Client: The target is the putative regulatory protein E3J42_01890, from bacteria: MSTELVHVGFGNIVAINKVVAVVLPGSAPIKRMMQAGKSKELLVDLTSGRKPKAVLVMDSGHIVLVAIGPETIAGRLAASRRIEAKKA

The starting minibinder is: EEYYFFFSDGGRRLLRRALEDLKRRGLLTRESAIRAARDAVKSFLRRLFGGDDGGSKNNNGSMTDDDIRDFVREMSPSLERLVDELLRELQ

The two are predicted to dock like this:
């Protein structure tokens, strides 16, 4: 159970079980989602001014911008799910 | 453009229940499972980011129904992989 959190840089961590999707920040639907999140005060910028590499869509509706690559995040989410499913 | 879909614990639980219900009713196919998953994602996005006005105009502060449909369409390969995983678990 000790690896259910993902560091996303600058001392920030994210609960992997609350992540709905990991997406790239460049497509039109994602830009619209980011604008919607910002206007509702749900946009969380964890990039510390660096270029976003991934966007996390959270179960709560928060849109989290991170400077860590999407394959790194997705890989950790997938590994955690495998461990949890086996335990059930 | 690549999307990585990883349904939350709550979302996976709800989807699994919907698939189990389809199976009990004799309606579970890969196609019906994928449709159920897509509908779940659309409902989530509409609830959280959809416009209350019901218009399709560019509101800048909400996703339109077209935006939601495009998001789900672009994520479909990843969503289908998740559905295939869940279908194996129900065997």
């Amino acid at each position: 159970m000790s690896t259910e959190l993902v560091h996303v840089g600058f001392g920030n961590i994210v609960a992997i079980n609350k992540v709905v999707a990991v997406v790239l920040p460049g497509s039109a639907p994602i830009k619209r989602m980011m604008q919607a999140g910002k206007s509702k005060e749900l946009l969380v910028d964890l990039t510390s001014g660096r270029k976003p590499k991934a966007v996390l869509v959270m179960d709560s509706g928060h849109i989290v911008l991170v400077a860590i690559g999407p394959e790194t995040i997705a890989g950790r989410l997938a590994a955690s799910r495998r461990i949890e499913a086996k335990k059930a | 453009e690549e999307y990585y879909f990883f349904f939350s614990d709550g979302g996976r639980r709800l989807l699994r229940r919907a698939l189990e219900d389809l199976k009990r009713r004799g309606l579970l196919t890969r196609e019906s499972a994928i449709r159920a998953a897509r509908d779940a994602v659309k409902s989530f996005l509409r609830r959280l980011f959809g416009g209350d006005d019901g218009g399709s105009k560019n509101n800048n502060g909400s996703m339109t129904d077209d935006d939601i449909r495009d998001f789900v369409r672009e994520m479909s390969p990843s969503l289908e992989r998740l559905v295939d995983e869940l279908l194996r678990e129900l065997q």

Consultant: Every structure and binding outcome here is computed; none comes from a measurement.

Client: The first trial is F44M/L48D/F71M. Is it predicted to be beneficial, detrimental or neutral?

Consultant: Neutral, so the start remains the running best. Binder F44 lies against target V20, V57 and D59, whereas methionine only grazes V20. D48 keeps the backbone hydrogen bond to target K40, and M71 holds target I30 and M33 but releases V23. New packing elsewhere may offset the losses.

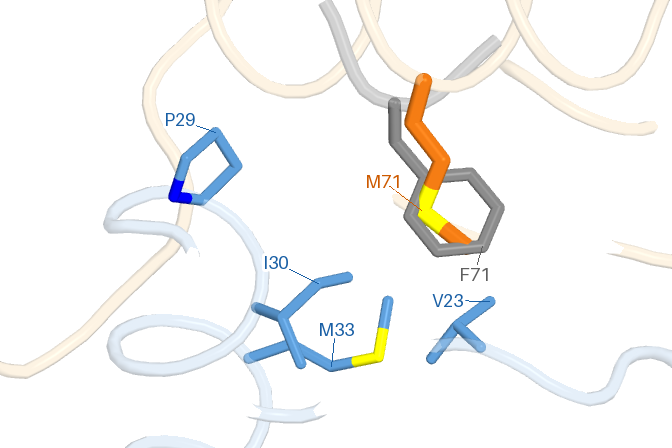
F71M beside target V23, P29, I30 and M33, with the old side chain gray, the new one orange and target residues blue. Here and below, any dashes link polar atoms that lie close in one sampled model; the description keeps to bonds found in a majority of the models.

Client: E1Q/F49M/G61S would impair predicted recognition of the target. True?

Consultant: Not true; it stays steady, and nothing is kept. Binder M49 gives up target M33 but still meets target A36, G61 and I63, so a flexible hydrophobic side chain seems adequate there. The other mutations sit at the interface's fringe.

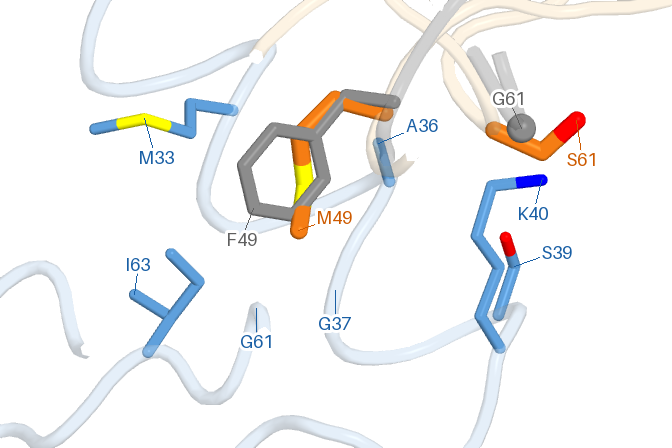
F49M/G61S with target M33, A36, S39, G61 and I63.

Client: Is the D9P variant a stronger predicted binder than the running best?

Consultant: No, weaker. In the binder's first helix, D9 hydrogen-bonds to target N17, including backbone to backbone, and forms a salt bridge with target R81. Proline has neither a charge nor a backbone NH, and merely rests on N17. Binder F7 and S8 lose hydrogen bonds too, suggesting this pose relies on that polar network.

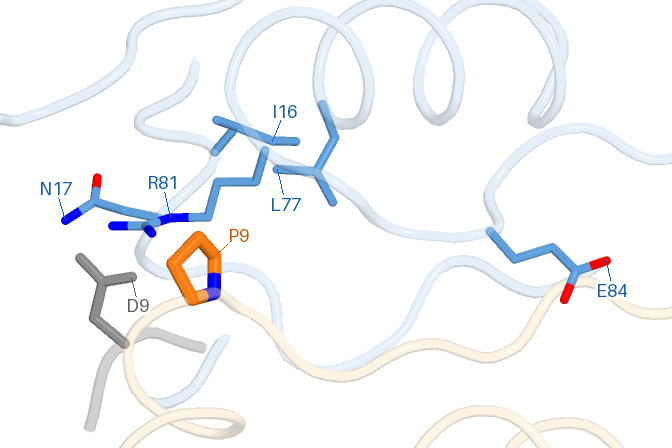
D9P near target N17, R81 and E84.

Client: Any predicted binding penalty from Y4L/D9K/D67Q?

Consultant: Yes, a large one, and the model cannot place the binder reliably. Binder Y4 originally packs on target V22, P70, E71 and A74, while binder D9 and D67 pair with target R81 and R32. Removing both acids and putting lysine near an arginine could hurt, but no mutation is isolated.

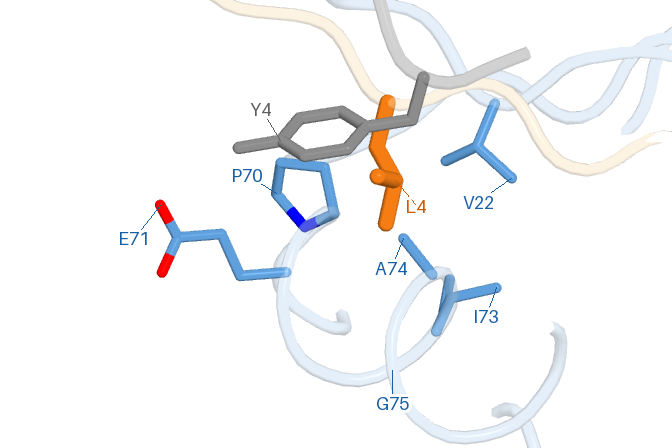
Y4L laid onto the earlier design's pose, near target V22, P70, E71 and A74.

Client: Which label does the prediction give F49K/E74D/E89Y?

Consultant: Detrimental, with no dependable pose. Binder E74 and E89 hardly reach the target, so suspicion falls on F49K, which would bring a charge into the nonpolar patch around target M33, A36 and I63.

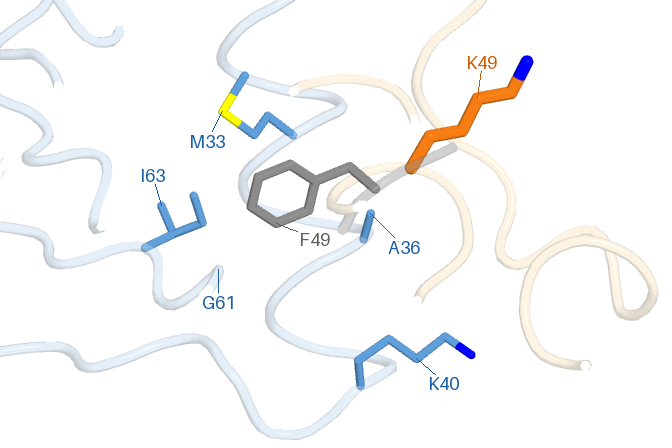
F49K with target M33, A36, G61 and I63.

Client: Suppose I say M63F impairs recognition. Do the predictions agree?

Consultant: No, recognition holds steady. In a binder loop, the ring keeps methionine's contact with target M33 and adds R32, while binder F49 loses target A36. The extra bulk brings no net gain.

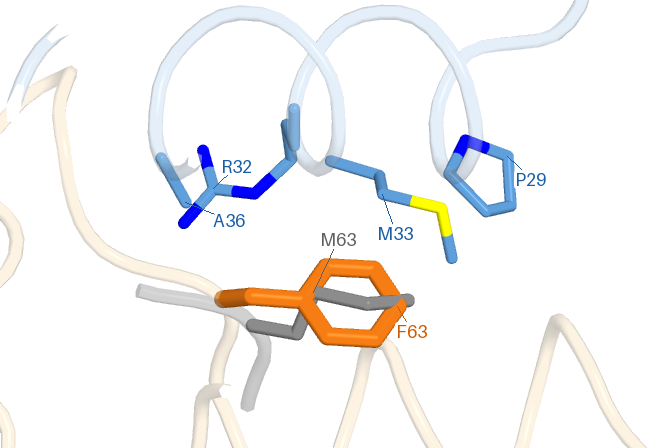
M63F near target R32, M33 and A36.

Client: Is G61A expected to bind more strongly than the running best?

Consultant: No, equivalently. Glycine and alanine in this binder loop both just skim target Q35, A36 and S39, so the added methyl has little to grip.

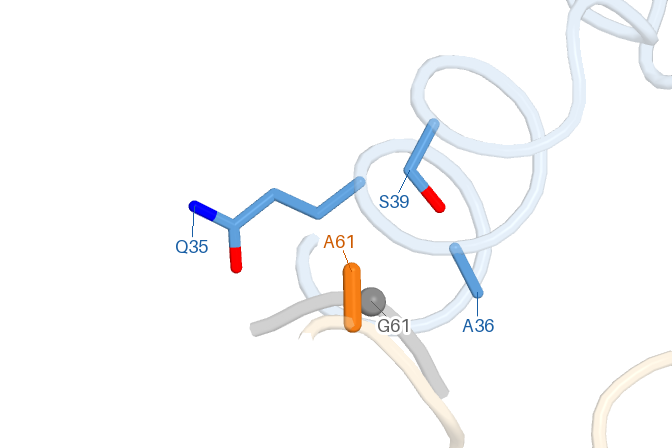
G61A beside target Q35, A36 and S39.

Client: Does L48H carry a predicted penalty?

Consultant: None; it's a bonus, and this becomes the running best. In the binder's second helix, histidine retains leucine's backbone hydrogen bond to target K40 and its packing on target G61, but loses S60. The benefit may be indirect: binder R47 gains a backbone bond to target K40, binder G61 gains one to target A36, and binder F49 reaches target V57. Binder D9 meanwhile loses its salt bridge.

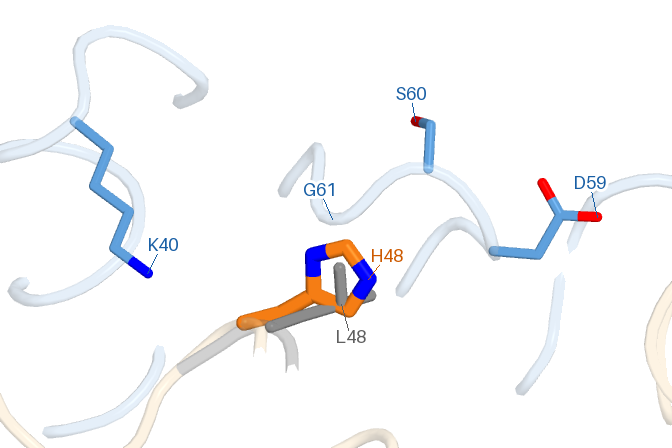
L48H with target K40, D59, S60 and G61.

Client: How would you label the prediction for F6Y/F44A/F49L?

Consultant: Strongly detrimental, and no trustworthy pose emerges. Binder F6 packs on target V22, A74 and L77, F44 on target V20 and V57, and F49 around target M33 and I63. Shrinking two rings probably leaves hydrophobic surface uncovered, though the tyrosine's effect cannot be separated.

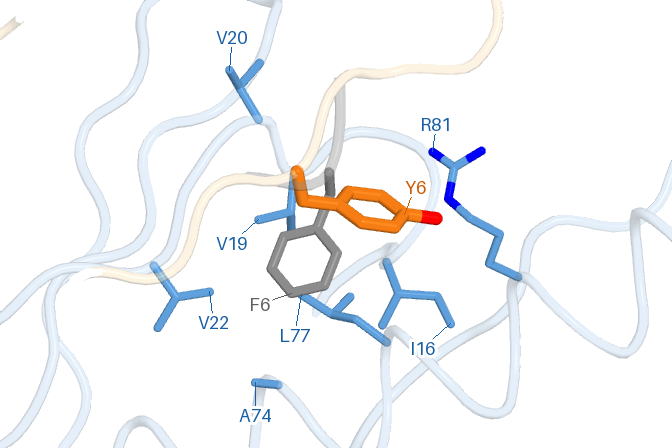
F6Y among target V20, V22, A74 and L77.

Client: F44N/H48N/M63T would impair modelled recognition. True?

Consultant: True, severely, and the binder's placement becomes uncertain. The original side chains cover target V20 and V57, G61, and M33, respectively. Smaller polar replacements plausibly suit these largely nonpolar contacts poorly.

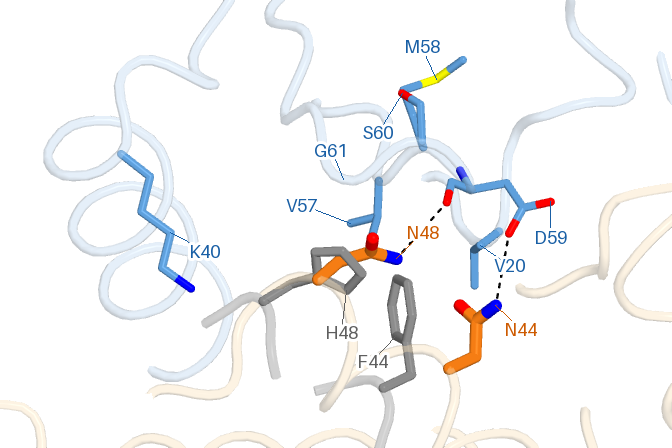
H48N/F44N near target V20, K40, V57, D59 and G61.

Client: Is N60D/S62Q/D67G a stronger predicted binder than the running best?

Consultant: No, weaker. Binder positions 60 and 62 stay peripheral, but D67, in the third helix, loses its salt bridge to target R32 and its packing on P29. Glycine may also loosen that helix, and binder R47's bond to target K40 disappears.

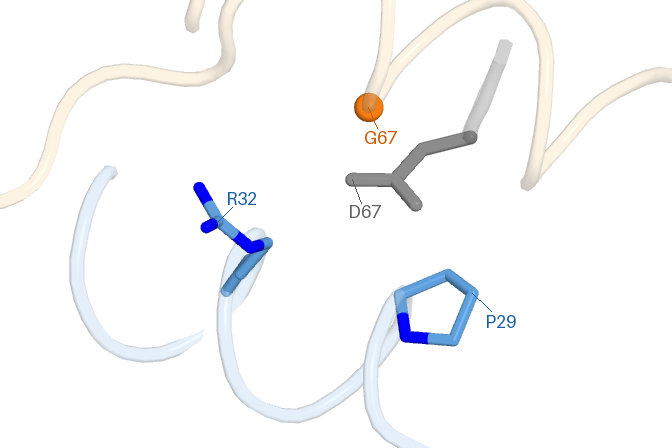
D67G with target P29 and R32.

Client: Any expected binding cost from Y4H/D9S/F71E?

Consultant: Yes, a penalty. Binder H4 trades tyrosine's hold on target V22, P70, E71 and A74 for V23, and S9 no longer hydrogen-bonds to target N17. Binder E71 loses target V23 and M33 and sets a charge against P29 and I30. Binder F6's backbone bond to target V20 also goes, so the cost may be shared.

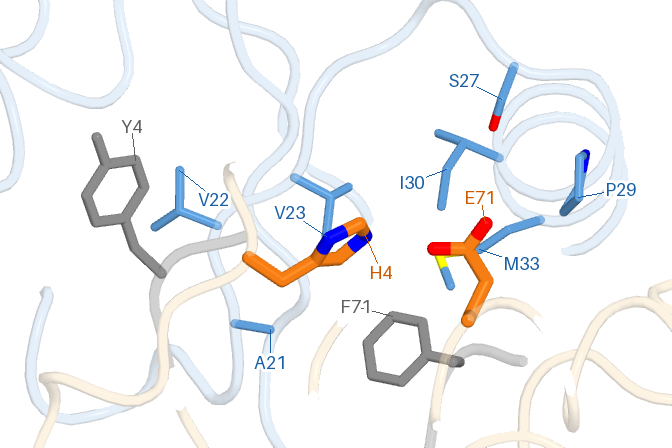
Y4H/F71E with target V22, V23, P29, I30 and M33.

Client: Is E2S/F7Y/F49W computed to be beneficial, detrimental or neutral?

Consultant: Detrimental. Binder S2 removes a like-charge approach to target E71, but Y7 loses the backbone bond to target V20. Binder W49 reaches target G37 and L42 while leaving V57 and G61, and the backbone bonds that arrived with L48H vanish. Tryptophan may be too bulky here.

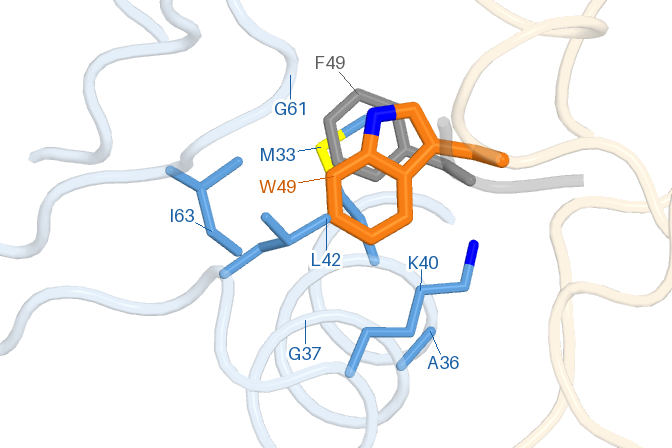
F49W among target M33, A36, G37, L42, G61 and I63.

Client: True or false: F6W/H48Q/F49T impairs predicted recognition?

Consultant: True, by a wide margin, with no credible pose to inspect. Tryptophan might crowd binder F6's site by target V22, A74 and L77, and threonine is probably too short to replace F49 between target M33 and I63. Glutamine's effect beside target G61 is unresolved.

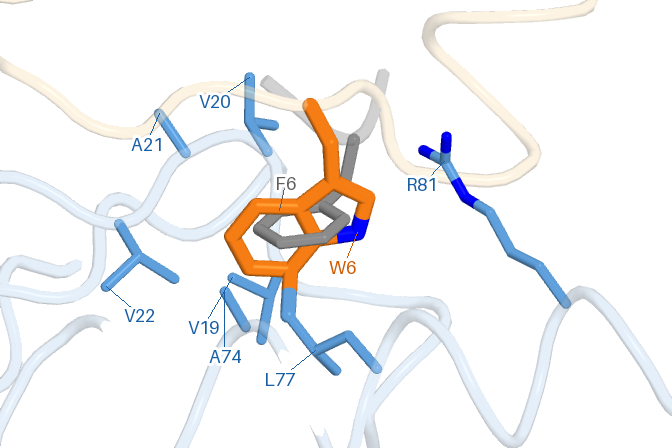
F6W near target V20, V22, A74 and L77.

Client: Is S8A/F49Y/N60P predicted to outdo the running best?

Consultant: Yes, it's stronger, and all three mutations carry forward. Binder Y49 packs on target M33, G37, L42, G61 and I63 and hydrogen-bonds to target G61's backbone, which phenylalanine's ring cannot do. Binder A8 gives up serine's bond to target D59, and P60 makes no lasting contact.

The pose also shifts. Binder residue 8 now pairs its backbone with target V20 instead of V19, and binder F6 replaces Y4 opposite target V22. The new hydroxyl or the new register could each contribute.

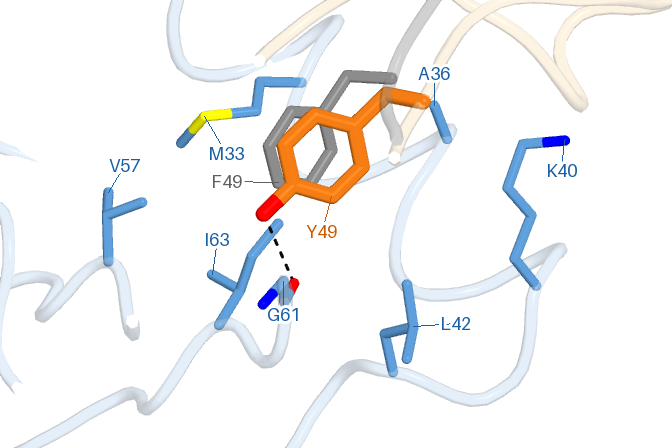
F49Y with target M33, L42, V57, G61 and I63.

Client: Any predicted penalty from Y4G/F5M/F6Y?

Consultant: None; it's a bonus, giving a new running best. Binder G4 abandons tyrosine's contacts, but binder Y3 takes over target P70, E71 and A74. Binder M5 keeps target V23 and exchanges A21 for L24 and I30. Binder Y6 stays paired with target V22 and adds hydrogen bonds to the backbone of target P70 and A74. F6Y's earlier setback came with different partners and before the shift, so context probably matters.

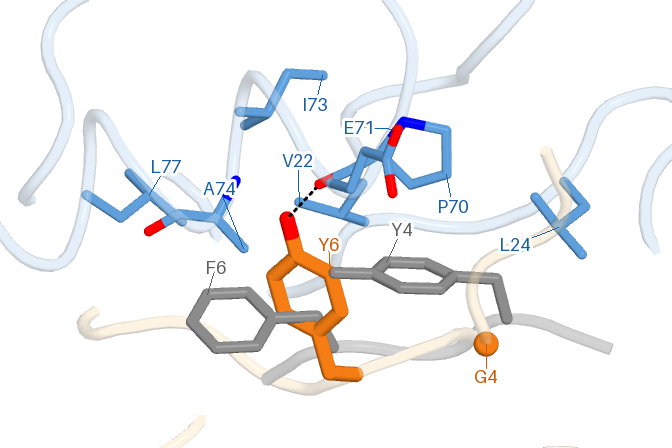
F6Y/Y4G with target V22, L24, P70, E71 and A74.

Client: What is the predicted label for T64K?

Consultant: Neutral, so it isn't kept. Threonine in this binder loop only brushes target R32, and lysine finds no steady partner. Binder D67's salt bridge to target R32 drops out, suggesting that this bridge alone is not essential.

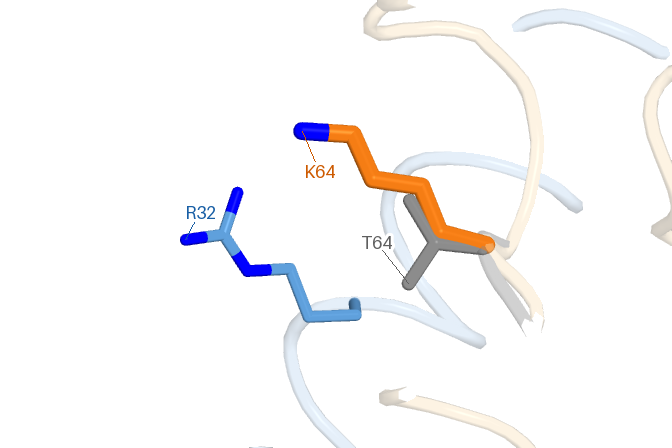
T64K near target R32.

Client: D9P/G10A/L14M would impair recognition in the model. True?

Consultant: Not true; it would improve, and this becomes the running best. By now binder D9 hardly reaches target N17 or R81, so proline seemingly has little to disrupt, unlike before, and it packs on target I16, N17 and L77. Binder A10 keeps glycine's backbone bond to target V19 and adds packing on K18, V19 and V20. Binder M14 just grazes target V20. Added packing plausibly outweighs the polar contacts lost by binder G11 and R13, though the credit belongs to the set.

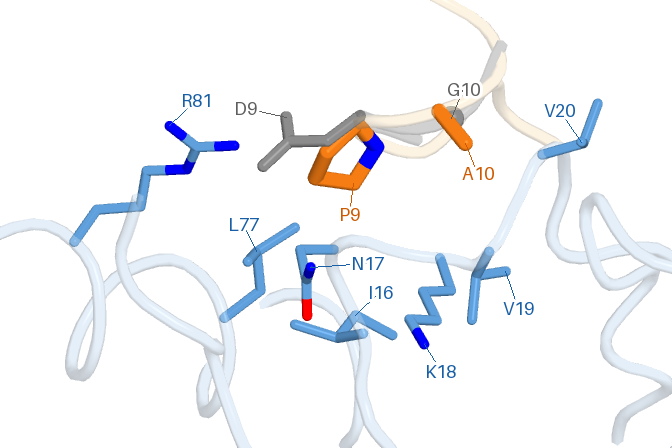
G10A/D9P with target I16, N17, K18, V19, V20 and L77.

Client: Is R13Q/F44M/F71H a stronger predicted binder than the running best?

Consultant: No, far weaker, and its pose is unreliable. In the running best, binder R13 hydrogen-bonds to target N17's backbone, F44 covers target V20 and V57, and F71 covers target I30 and M33. F44M was tolerated in an earlier combination, so a shorter residue 13 or a more polar ring at 71 may matter more, but that is uncertain.

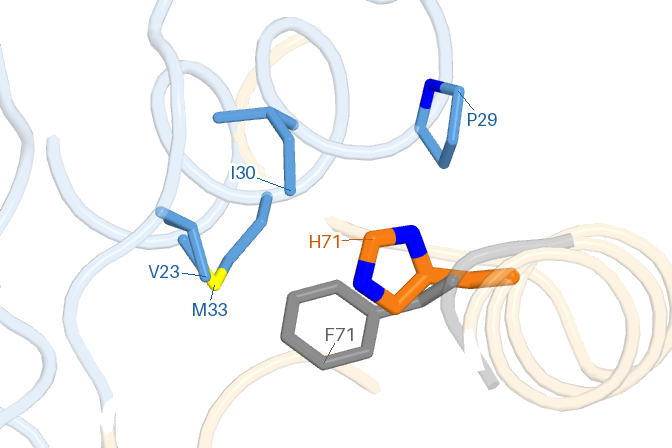
F71H laid onto the earlier design's pose, near target V23, P29, I30 and M33.

Client: Which design is best overall?

Consultant: The one combining L48H, S8A/F49Y/N60P, Y4G/F5M/F6Y and D9P/G10A/L14M. It is predicted to bind far better than the start, with a confidently modelled interface: EEYGMYFAPAGRRMLRRALEDLKRRGLLTRESAIRAARDAVKSFLRRHYGGDDGGSKNNPGSMTDDDIRDFVREMSPSLERLVDELLRELQ

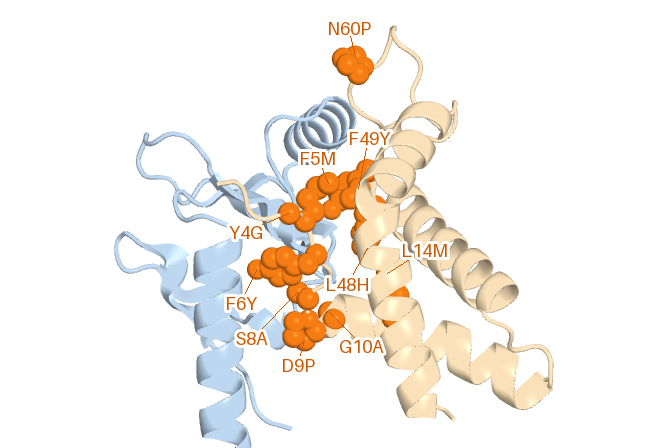
The whole final complex, with the target pale blue, the binder pale orange and side chains that differ from the start as orange spheres.

Client: What does this target want from a binder?

Consultant: The predictions favor backbone pairing with target V19, V20 and V22, supplied by binder A10, A8 and Y6, surrounded by hydrophobic packing. In this register, compact nonpolar residues suit binder positions 8 to 10, with P9 against target I16 and L77. Tyrosines suit binder positions 6 and 49, where they both pack and hydrogen-bond to target backbone, at P70 and A74 and at G61 respectively.

They also favor sizeable hydrophobic side chains at binder 44, over target V20 and V57, and at binder 71, over target I30 and M33. Histidine at binder 48 suits the target's S60–G61 turn, and binder D67 offers a supporting salt bridge to target R32.

They disfavor combinations that put small, charged or strongly polar residues at binder 44, 49 or 71, or tryptophan at 6 or 49, though these were never tried alone. Fringe mutations at 61 and 64 offer little, and proline at 9 is best avoided while aspartate there still holds its hydrogen bonds and salt bridge.